# Mutating a nanobody against a DUF6876 domain-containing protein

The surface this nanobody covers is a patch of strands and loops on a DUF6876 domain-containing protein from Pseudomonadota. Aliphatic and aromatic side chains lie there beside an exposed stretch of backbone and a few acidic groups. Every structure and binding outcome described here is computed, not measured.

Target sequence: MDSSQLKHNMAQFTGTENYYRHVLSRMKYTDGVQFFAENAGGGAYWFLDIVGTELIEIQQSQPFISIKLRAQDNKADISATDGNDSPLYKRHIEFTDCPDGVWEFYLIDGIMLLTREY

Starting nanobody: QVQLQESGGGLVQAGGSLRLSCAASGTSVLLSENGWYRQAPGKQREWVAGIELLEPPTYADFVKGRFTISRDNAKNTVFLQMNSLKPEDTAVYYCNRKHLVLKGAESPWGKGTQVTVSS

Residues are numbered sequentially along each chain, without an antibody numbering scheme. The binding loops CDR1, CDR2 and CDR3 all touch the target. Every mutation is in the nanobody, and each variant is built from and compared with the working design, the best so far.

## Leucine 30 to aspartate, leucine 53 to proline

The predicted affinity of this variant comes out behind the working design's. In CDR1, Leu30 rests on the target's Pro63 and makes a backbone hydrogen bond to its Tyr118. In CDR2, Leu53 touches the target's Phe64 and Ile108. The variant has no reliable pose, but a charge in a nonpolar site or a proline restricting the loop could each be costly.

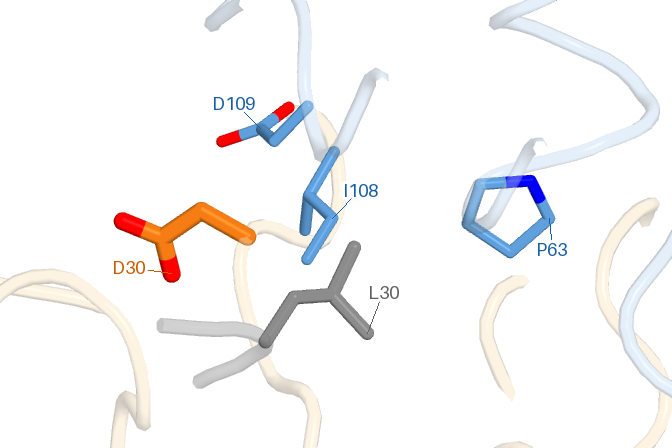
Leucine 30 to aspartate near Pro63 and Ile108, with the old side chain gray, the new one orange and target residues blue. Throughout, dashed lines are the polar contacts of just the one model drawn; only those that persist from model to model count as bonds in the text.

## Leucine 31 to tryptophan, lysine 103 to leucine

The binder with these mutations is predicted to underperform the working design. Leu31 lies against the target's Ile108 and Ile111, where tryptophan may be too bulky. Lys103, in CDR3, runs along target residues Gly15 to Glu17 and pairs its backbone with Thr16; leucine removes its charge beside the glutamate. With no dependable pose, both explanations remain tentative.

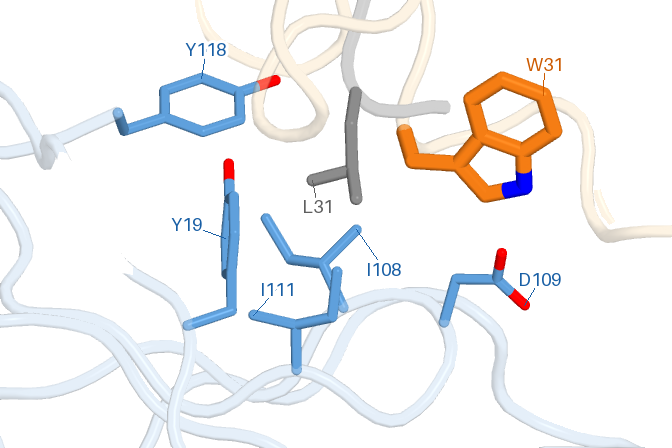
Leucine 31 to tryptophan near the target's Ile108 and Ile111.

## Leucine 30 to proline, valine 101 to isoleucine

Together these mutations weaken predicted binding, and the complex cannot be modelled with confidence. Val101 pairs its backbone with the target's Thr16 and nestles against Leu113 and Tyr118. Isoleucine adds only one carbon there, whereas proline at 30 constrains a backbone that bonds to the target, making it the likelier cause.

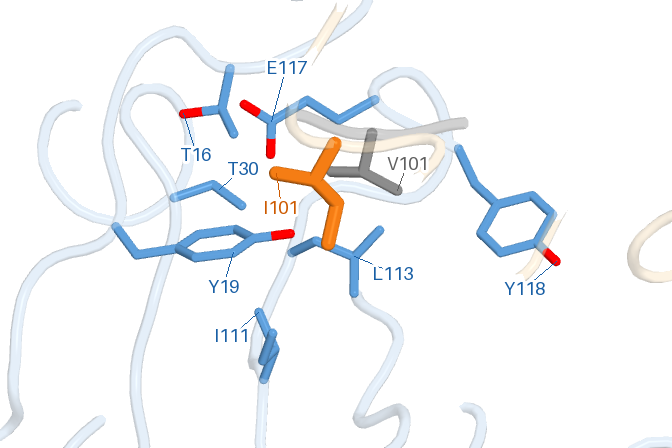
Valine 101 to isoleucine, overlaid on the earlier pose, near the target's Thr16, Leu113 and Tyr118.

## Leucine 54 to methionine, valine 101 to isoleucine

All told, this variant is expected to bind about as strongly as the working design, which is retained. Leu54 touches the target's Phe64, Tyr106 and Tyr118, while Met54 makes no lasting contact. Ile101 keeps valine's contacts and adds the target's Tyr19. The binder's Ser28 and Leu31 also gain packing, so gains and losses may cancel.

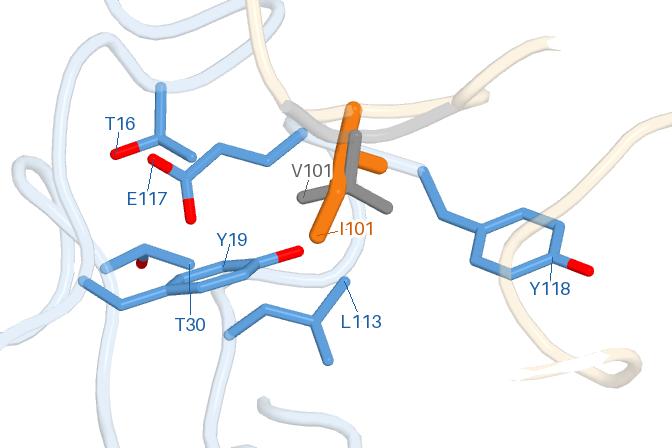
Valine 101 to isoleucine near the target's Tyr19, Leu113 and Tyr118.

## Leucine 30 to methionine, leucine 100 to phenylalanine

Consider two mutations that both preserve hydrophobicity: they hurt predicted binding. The original leucines meet the target's Pro63 and Tyr118, respectively, and the variant has no trustworthy pose. Shape may therefore matter at one or both sites.

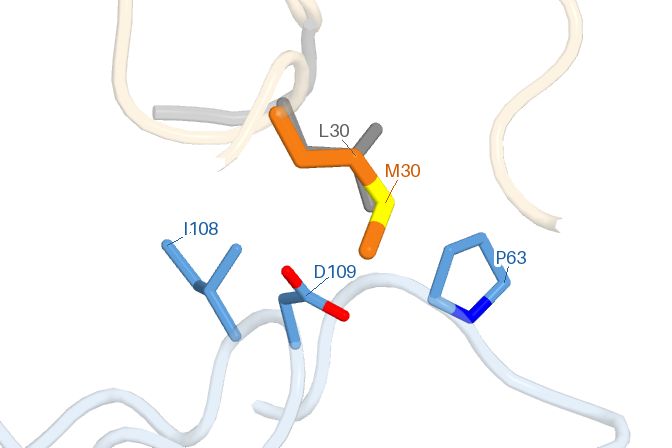
Leucine 30 to methionine near the target's Pro63 and Ile108.

## Valine 101 to glycine, leucine 102 to isoleucine

This variant's computed affinity falls behind the working design's, with its placement uncertain. Glycine removes the side chain that meets the target's Leu113 and Tyr118, and may loosen the backbone. Isoleucine reshapes the residue that leans on the target's Tyr19.

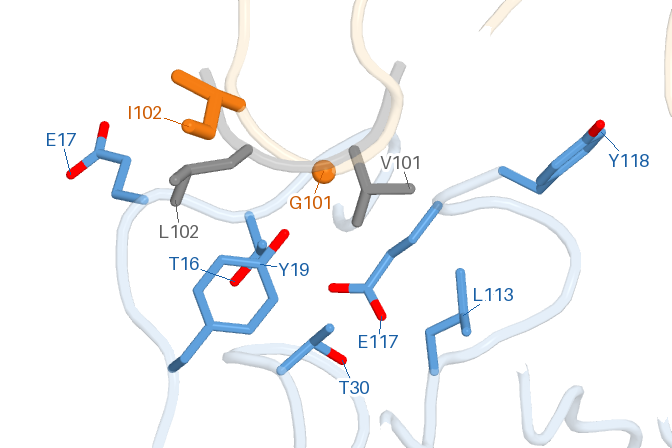
Valine 101 to glycine and leucine 102 to isoleucine near the target's Thr16, Tyr19 and Leu113.

## Leucine 31 to phenylalanine, leucine 102 to valine

The binder with this pair is expected to do worse than the working design. No clear pose emerges. A rigid ring may fit poorly against the target's Ile108 and Ile111, and the shorter valine may struggle to reach its Tyr19.

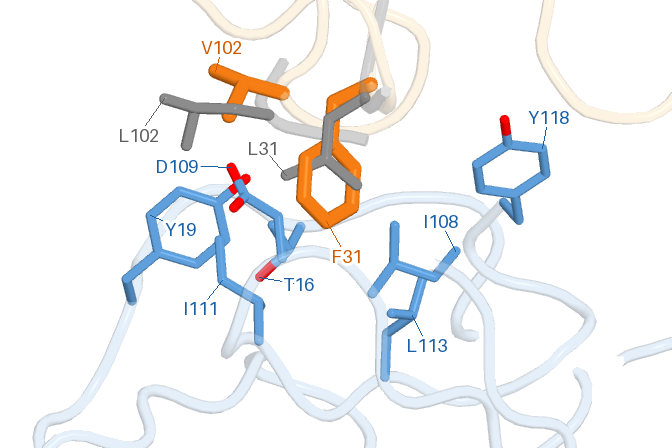
Leucine 31 to phenylalanine and leucine 102 to valine near the target's Ile108, Ile111 and Tyr19.

## Leucine 31 to methionine, leucine 53 to serine

These mutations improve predicted binding, and the variant becomes the working design. Flexible Met31 keeps the contacts with the target's Ile108 and Ile111 and reaches Leu113 as well. Ser53 gives up the target's Phe64 and Ile108 to touch and hydrogen-bond with Tyr118. A small hydroxyl side chain plausibly suits tyrosine, which offers both a ring and a polar group, though either mutation could supply the gain.

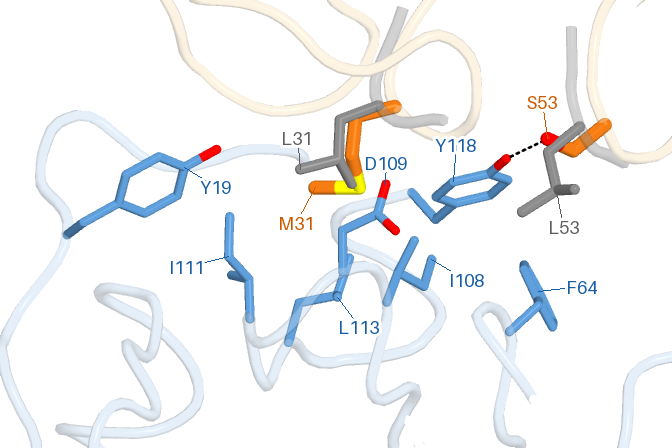
Leucine 31 to methionine and leucine 53 to serine near the target's Ile108, Leu113 and Tyr118.

## Serine 28 to asparagine, glutamate 52 to arginine

Overall, this variant is predicted to bind more strongly, and both mutations are carried forward. Ser28 hydrogen-bonds to the target's Asp109, whereas Asn28 simply lies against it. Position 52 makes no steady contact in either form, although reversing its charge might suit an acidic target.

Elsewhere, the binder's Leu30 gains the target's Phe64 and its Asn73 gains Pro63, while Met31, Leu54 and Leu102 each lose a contact. These shifts do not clearly explain the improvement.

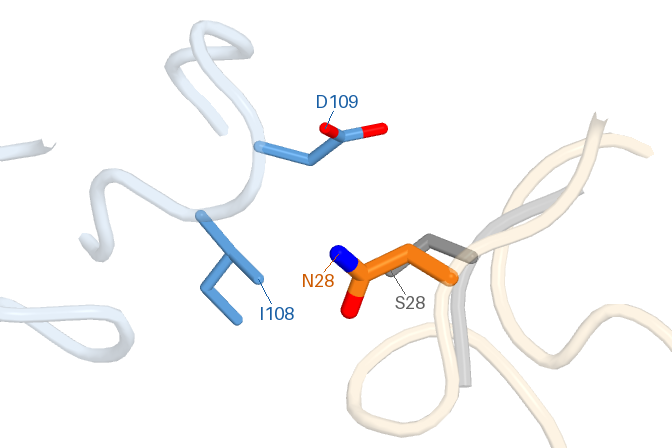
Serine 28 to asparagine near the target's Ile108 and Asp109.

## Leucine 100 to isoleucine

Take this exchange of isomers: it leaves predicted binding about the same. Both side chains rest on the target's Tyr118, suggesting that this contact tolerates either branching pattern. The working design keeps leucine.

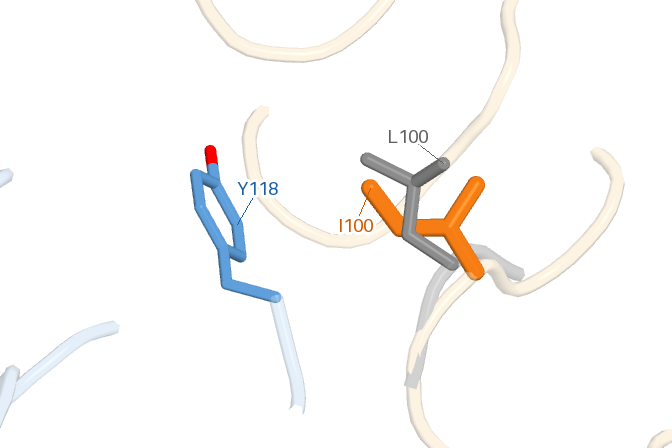
Leucine 100 to isoleucine beside the target's Tyr118.

## Leucine 30 to isoleucine, lysine 103 to alanine

The modelled affinity comes out far behind the working design's, without a convincing pose. Leu30 now touches the target's Pro63, Phe64 and Ile108, a fit that branching nearer the backbone could disturb. Alanine removes most of the side chain lying along the target's Gly15 to Glu17.

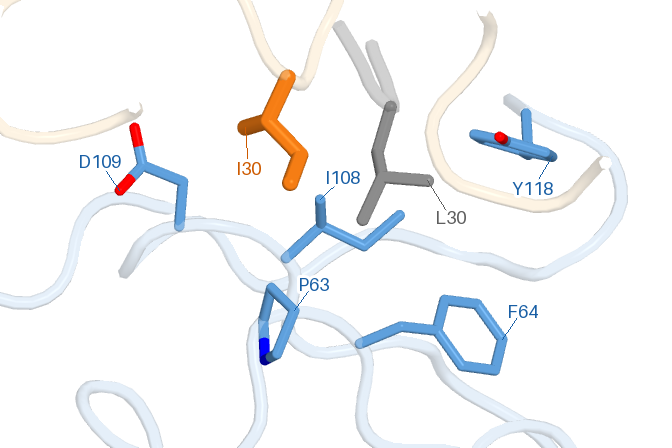
Leucine 30 to isoleucine near the target's Pro63, Phe64 and Ile108.

## Leucine 30 to aspartate, serine 53 to threonine

The binder with these mutations is predicted to fall far short of the working design, and its pose is unresolved. Aspartate would put a charge into Leu30's nonpolar site. Threonine retains serine's hydroxyl, but its extra methyl could crowd the target's Tyr118.

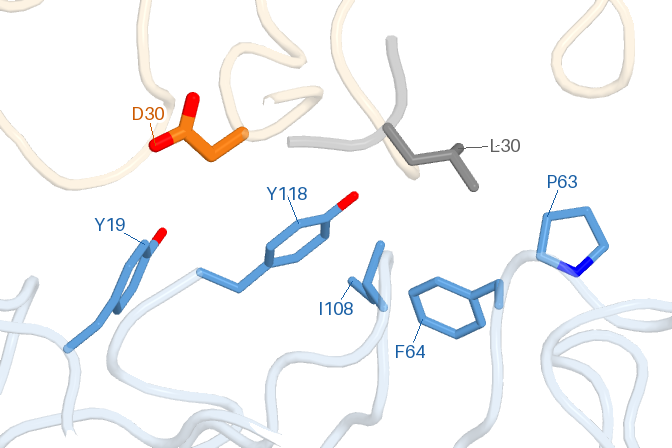
Leucine 30 to aspartate, overlaid on the earlier pose, near the target's Pro63, Phe64 and Ile108.

## Valine 101 to isoleucine, leucine 102 to phenylalanine

This pair greatly weakens predicted binding. Ile101 keeps its backbone bond and adds packing on the target's Thr16 and Glu17's distant counterpart in the sequence, Glu117. Phe102 spreads from the target's Tyr19 across Thr16, Glu17 and Asn18, while the binder's Lys103 loses Glu17. Since Ile101 appeared in a neutral variant, the ring is the likelier problem, perhaps because it covers polar groups. More contact need not mean a better fit.

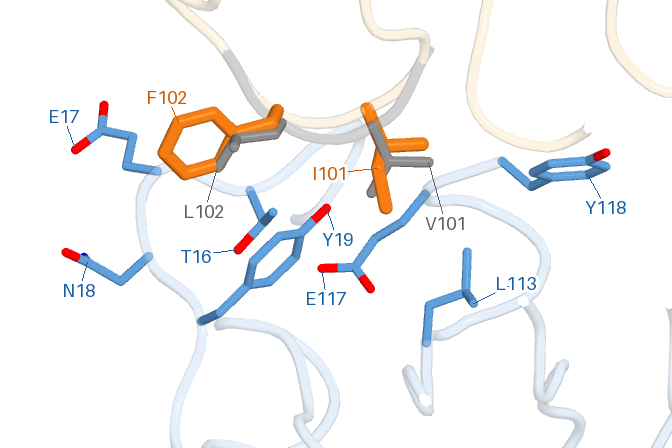
Valine 101 to isoleucine and leucine 102 to phenylalanine near the target's Thr16, Glu17 and Tyr19.

## Histidine 99 to tryptophan, lysine 103 to arginine

On balance, this variant is expected to bind much more weakly, and it has no reliable pose. In the working design, His99 hydrogen-bonds to the target's Tyr19, a geometry tryptophan may not reproduce. Arginine preserves the charge at 103 but brings a broader tip to the target's Gly15 to Glu17.

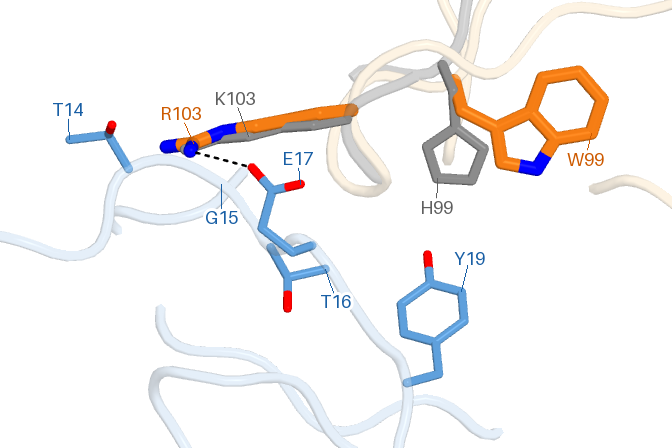
Histidine 99 to tryptophan and lysine 103 to arginine near the target's Thr16, Glu17 and Tyr19.

## Valine 101 to alanine

Consider removing just two methyl groups: this severely hurts predicted binding and leaves the pose uncertain. Alanine can still form backbone hydrogen bonds, so valine probably contributes by filling the space against the target's Leu113 and Tyr118. It may also favor the extended shape that pairs with the target's Thr16.

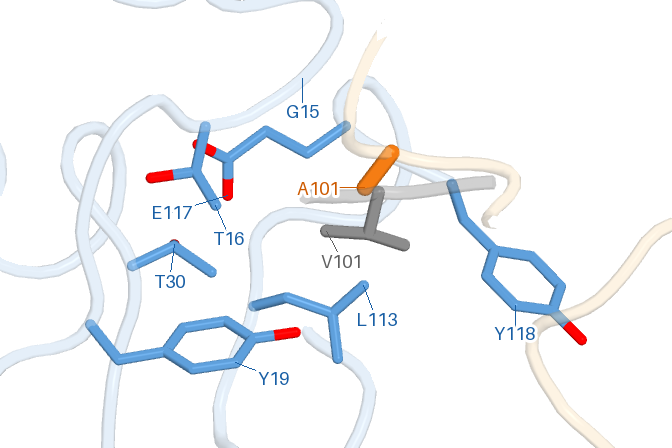
Valine 101 to alanine, overlaid on the earlier pose, near the target's Thr16, Leu113 and Tyr118.

## Asparagine 28 to serine, methionine 31 to leucine

With these starting residues restored, predicted affinity comes out behind the working design's. Ser28 regains its hydrogen bond to the target's Asp109, and Leu31 touches Ile108, Ile111 and Tyr118, where Met31 now touches only Ile108. However, the binder's Leu30, Asn73 and Lys103 lose the target's Phe64, Pro63 and Glu17, respectively. Asn28, Met31 or both may help by positioning other residues.

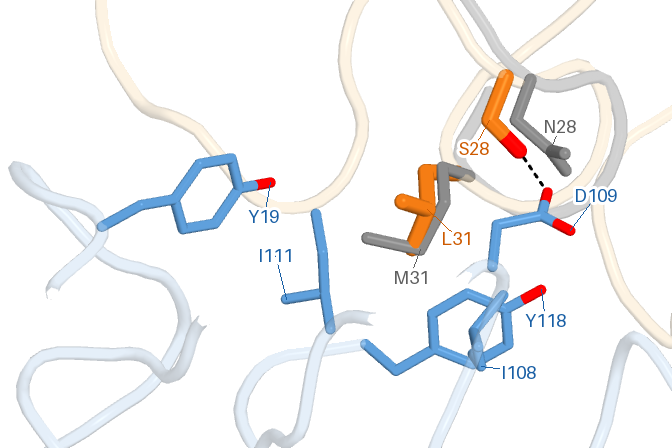
Asparagine 28 to serine and methionine 31 to leucine near the target's Asp109, Ile108 and Ile111.

## Leucine 100 to tyrosine, valine 101 to alanine

The binder with this pair is predicted to underperform the working design badly, with no dependable pose. Both original residues touch the target's Tyr118. Ala101 alone causes a large loss, so this says little about tyrosine at 100.

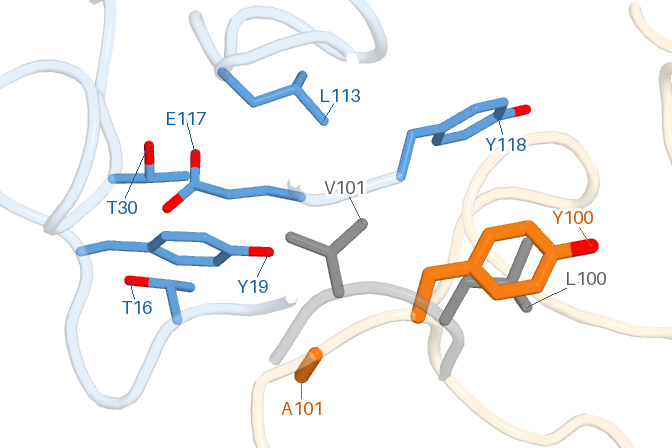
Leucine 100 to tyrosine and valine 101 to alanine, overlaid on the earlier pose, near the target's Leu113 and Tyr118.

## Serine 32 to asparagine

This mutation improves predicted binding and joins the working design. Neither residue at this CDR1 position steadily touches the target. The binder's Leu54 nevertheless gains the target's Tyr106 and Tyr118, while Leu30 loses Phe64. The effect is probably indirect, perhaps through the way the loops settle.

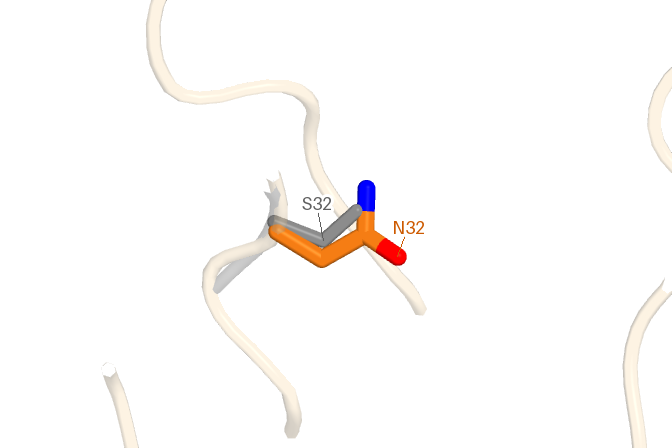
Serine 32 to asparagine, with no target residue close enough to draw.

## Leucine 102 to isoleucine

All told, this variant is predicted to bind far more weakly and is not kept. Ile102 still touches the target's Tyr19, but neighboring Lys103 loses the target's Glu17. Branching beside the backbone may shift this part of CDR3, although one lost contact hardly explains so large a drop.

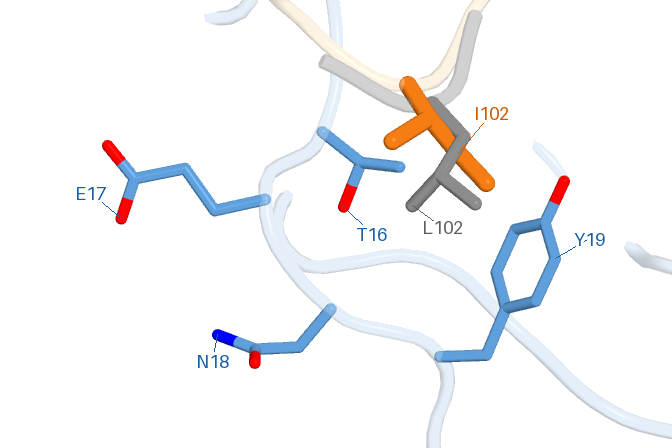
Leucine 102 to isoleucine near the target's Glu17 and Tyr19.

## The resulting design and what the target favors

The best design carries Asn28, Met31, Asn32, Arg52 and Ser53. It is predicted to bind far better than the starting nanobody, with moderate confidence in the modelled interface.

Final nanobody: QVQLQESGGGLVQAGGSLRLSCAASGTNVLMNENGWYRQAPGKQREWVAGIRSLEPPTYADFVKGRFTISRDNAKNTVFLQMNSLKPEDTAVYYCNRKHLVLKGAESPWGKGTQVTVSS

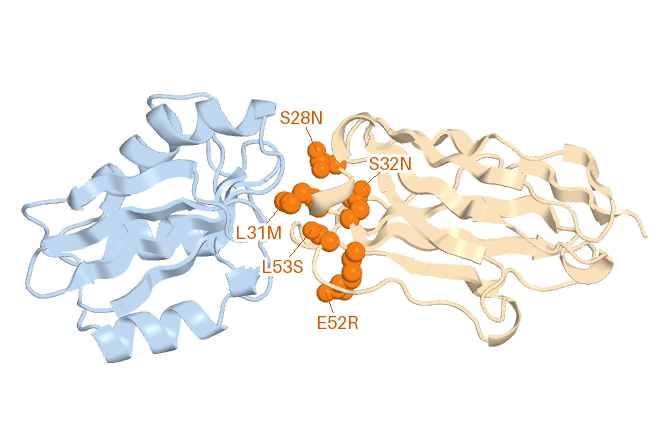
The final complex, with the target pale blue, the binder pale orange and the mutated side chains as orange spheres.

The predictions favor a binder that surrounds the target's Tyr118. Leu54, Leu100 and Val101 supply aliphatic packing, while Ser53 and the backbone of Leu30 supply hydrogen bonds. Leu30 and Met31 cover the target's Ile108, with Leu30 also meeting Pro63 and Leu54 meeting Phe64 and Tyr106. Asparagine at 32 helps without steady contact, while Asn28 and Arg52 are supported only in combination.

In CDR3, the predictions favor Val101 and Lys103 pairing their backbones with the target's Thr16, and His99 and Leu102 engaging its Tyr19. Position 101 appears to need a branched side chain at least as large as valine, and 102 prefers leucine, whereas 100 also accepts isoleucine.

The clearest things to avoid are alanine at 101 and isoleucine at 102. Replacing Leu30 or Lys103, or adding large aromatic rings at 31, 99, 100 or 102, also accompanies weaker predicted binding, though always alongside a second mutation.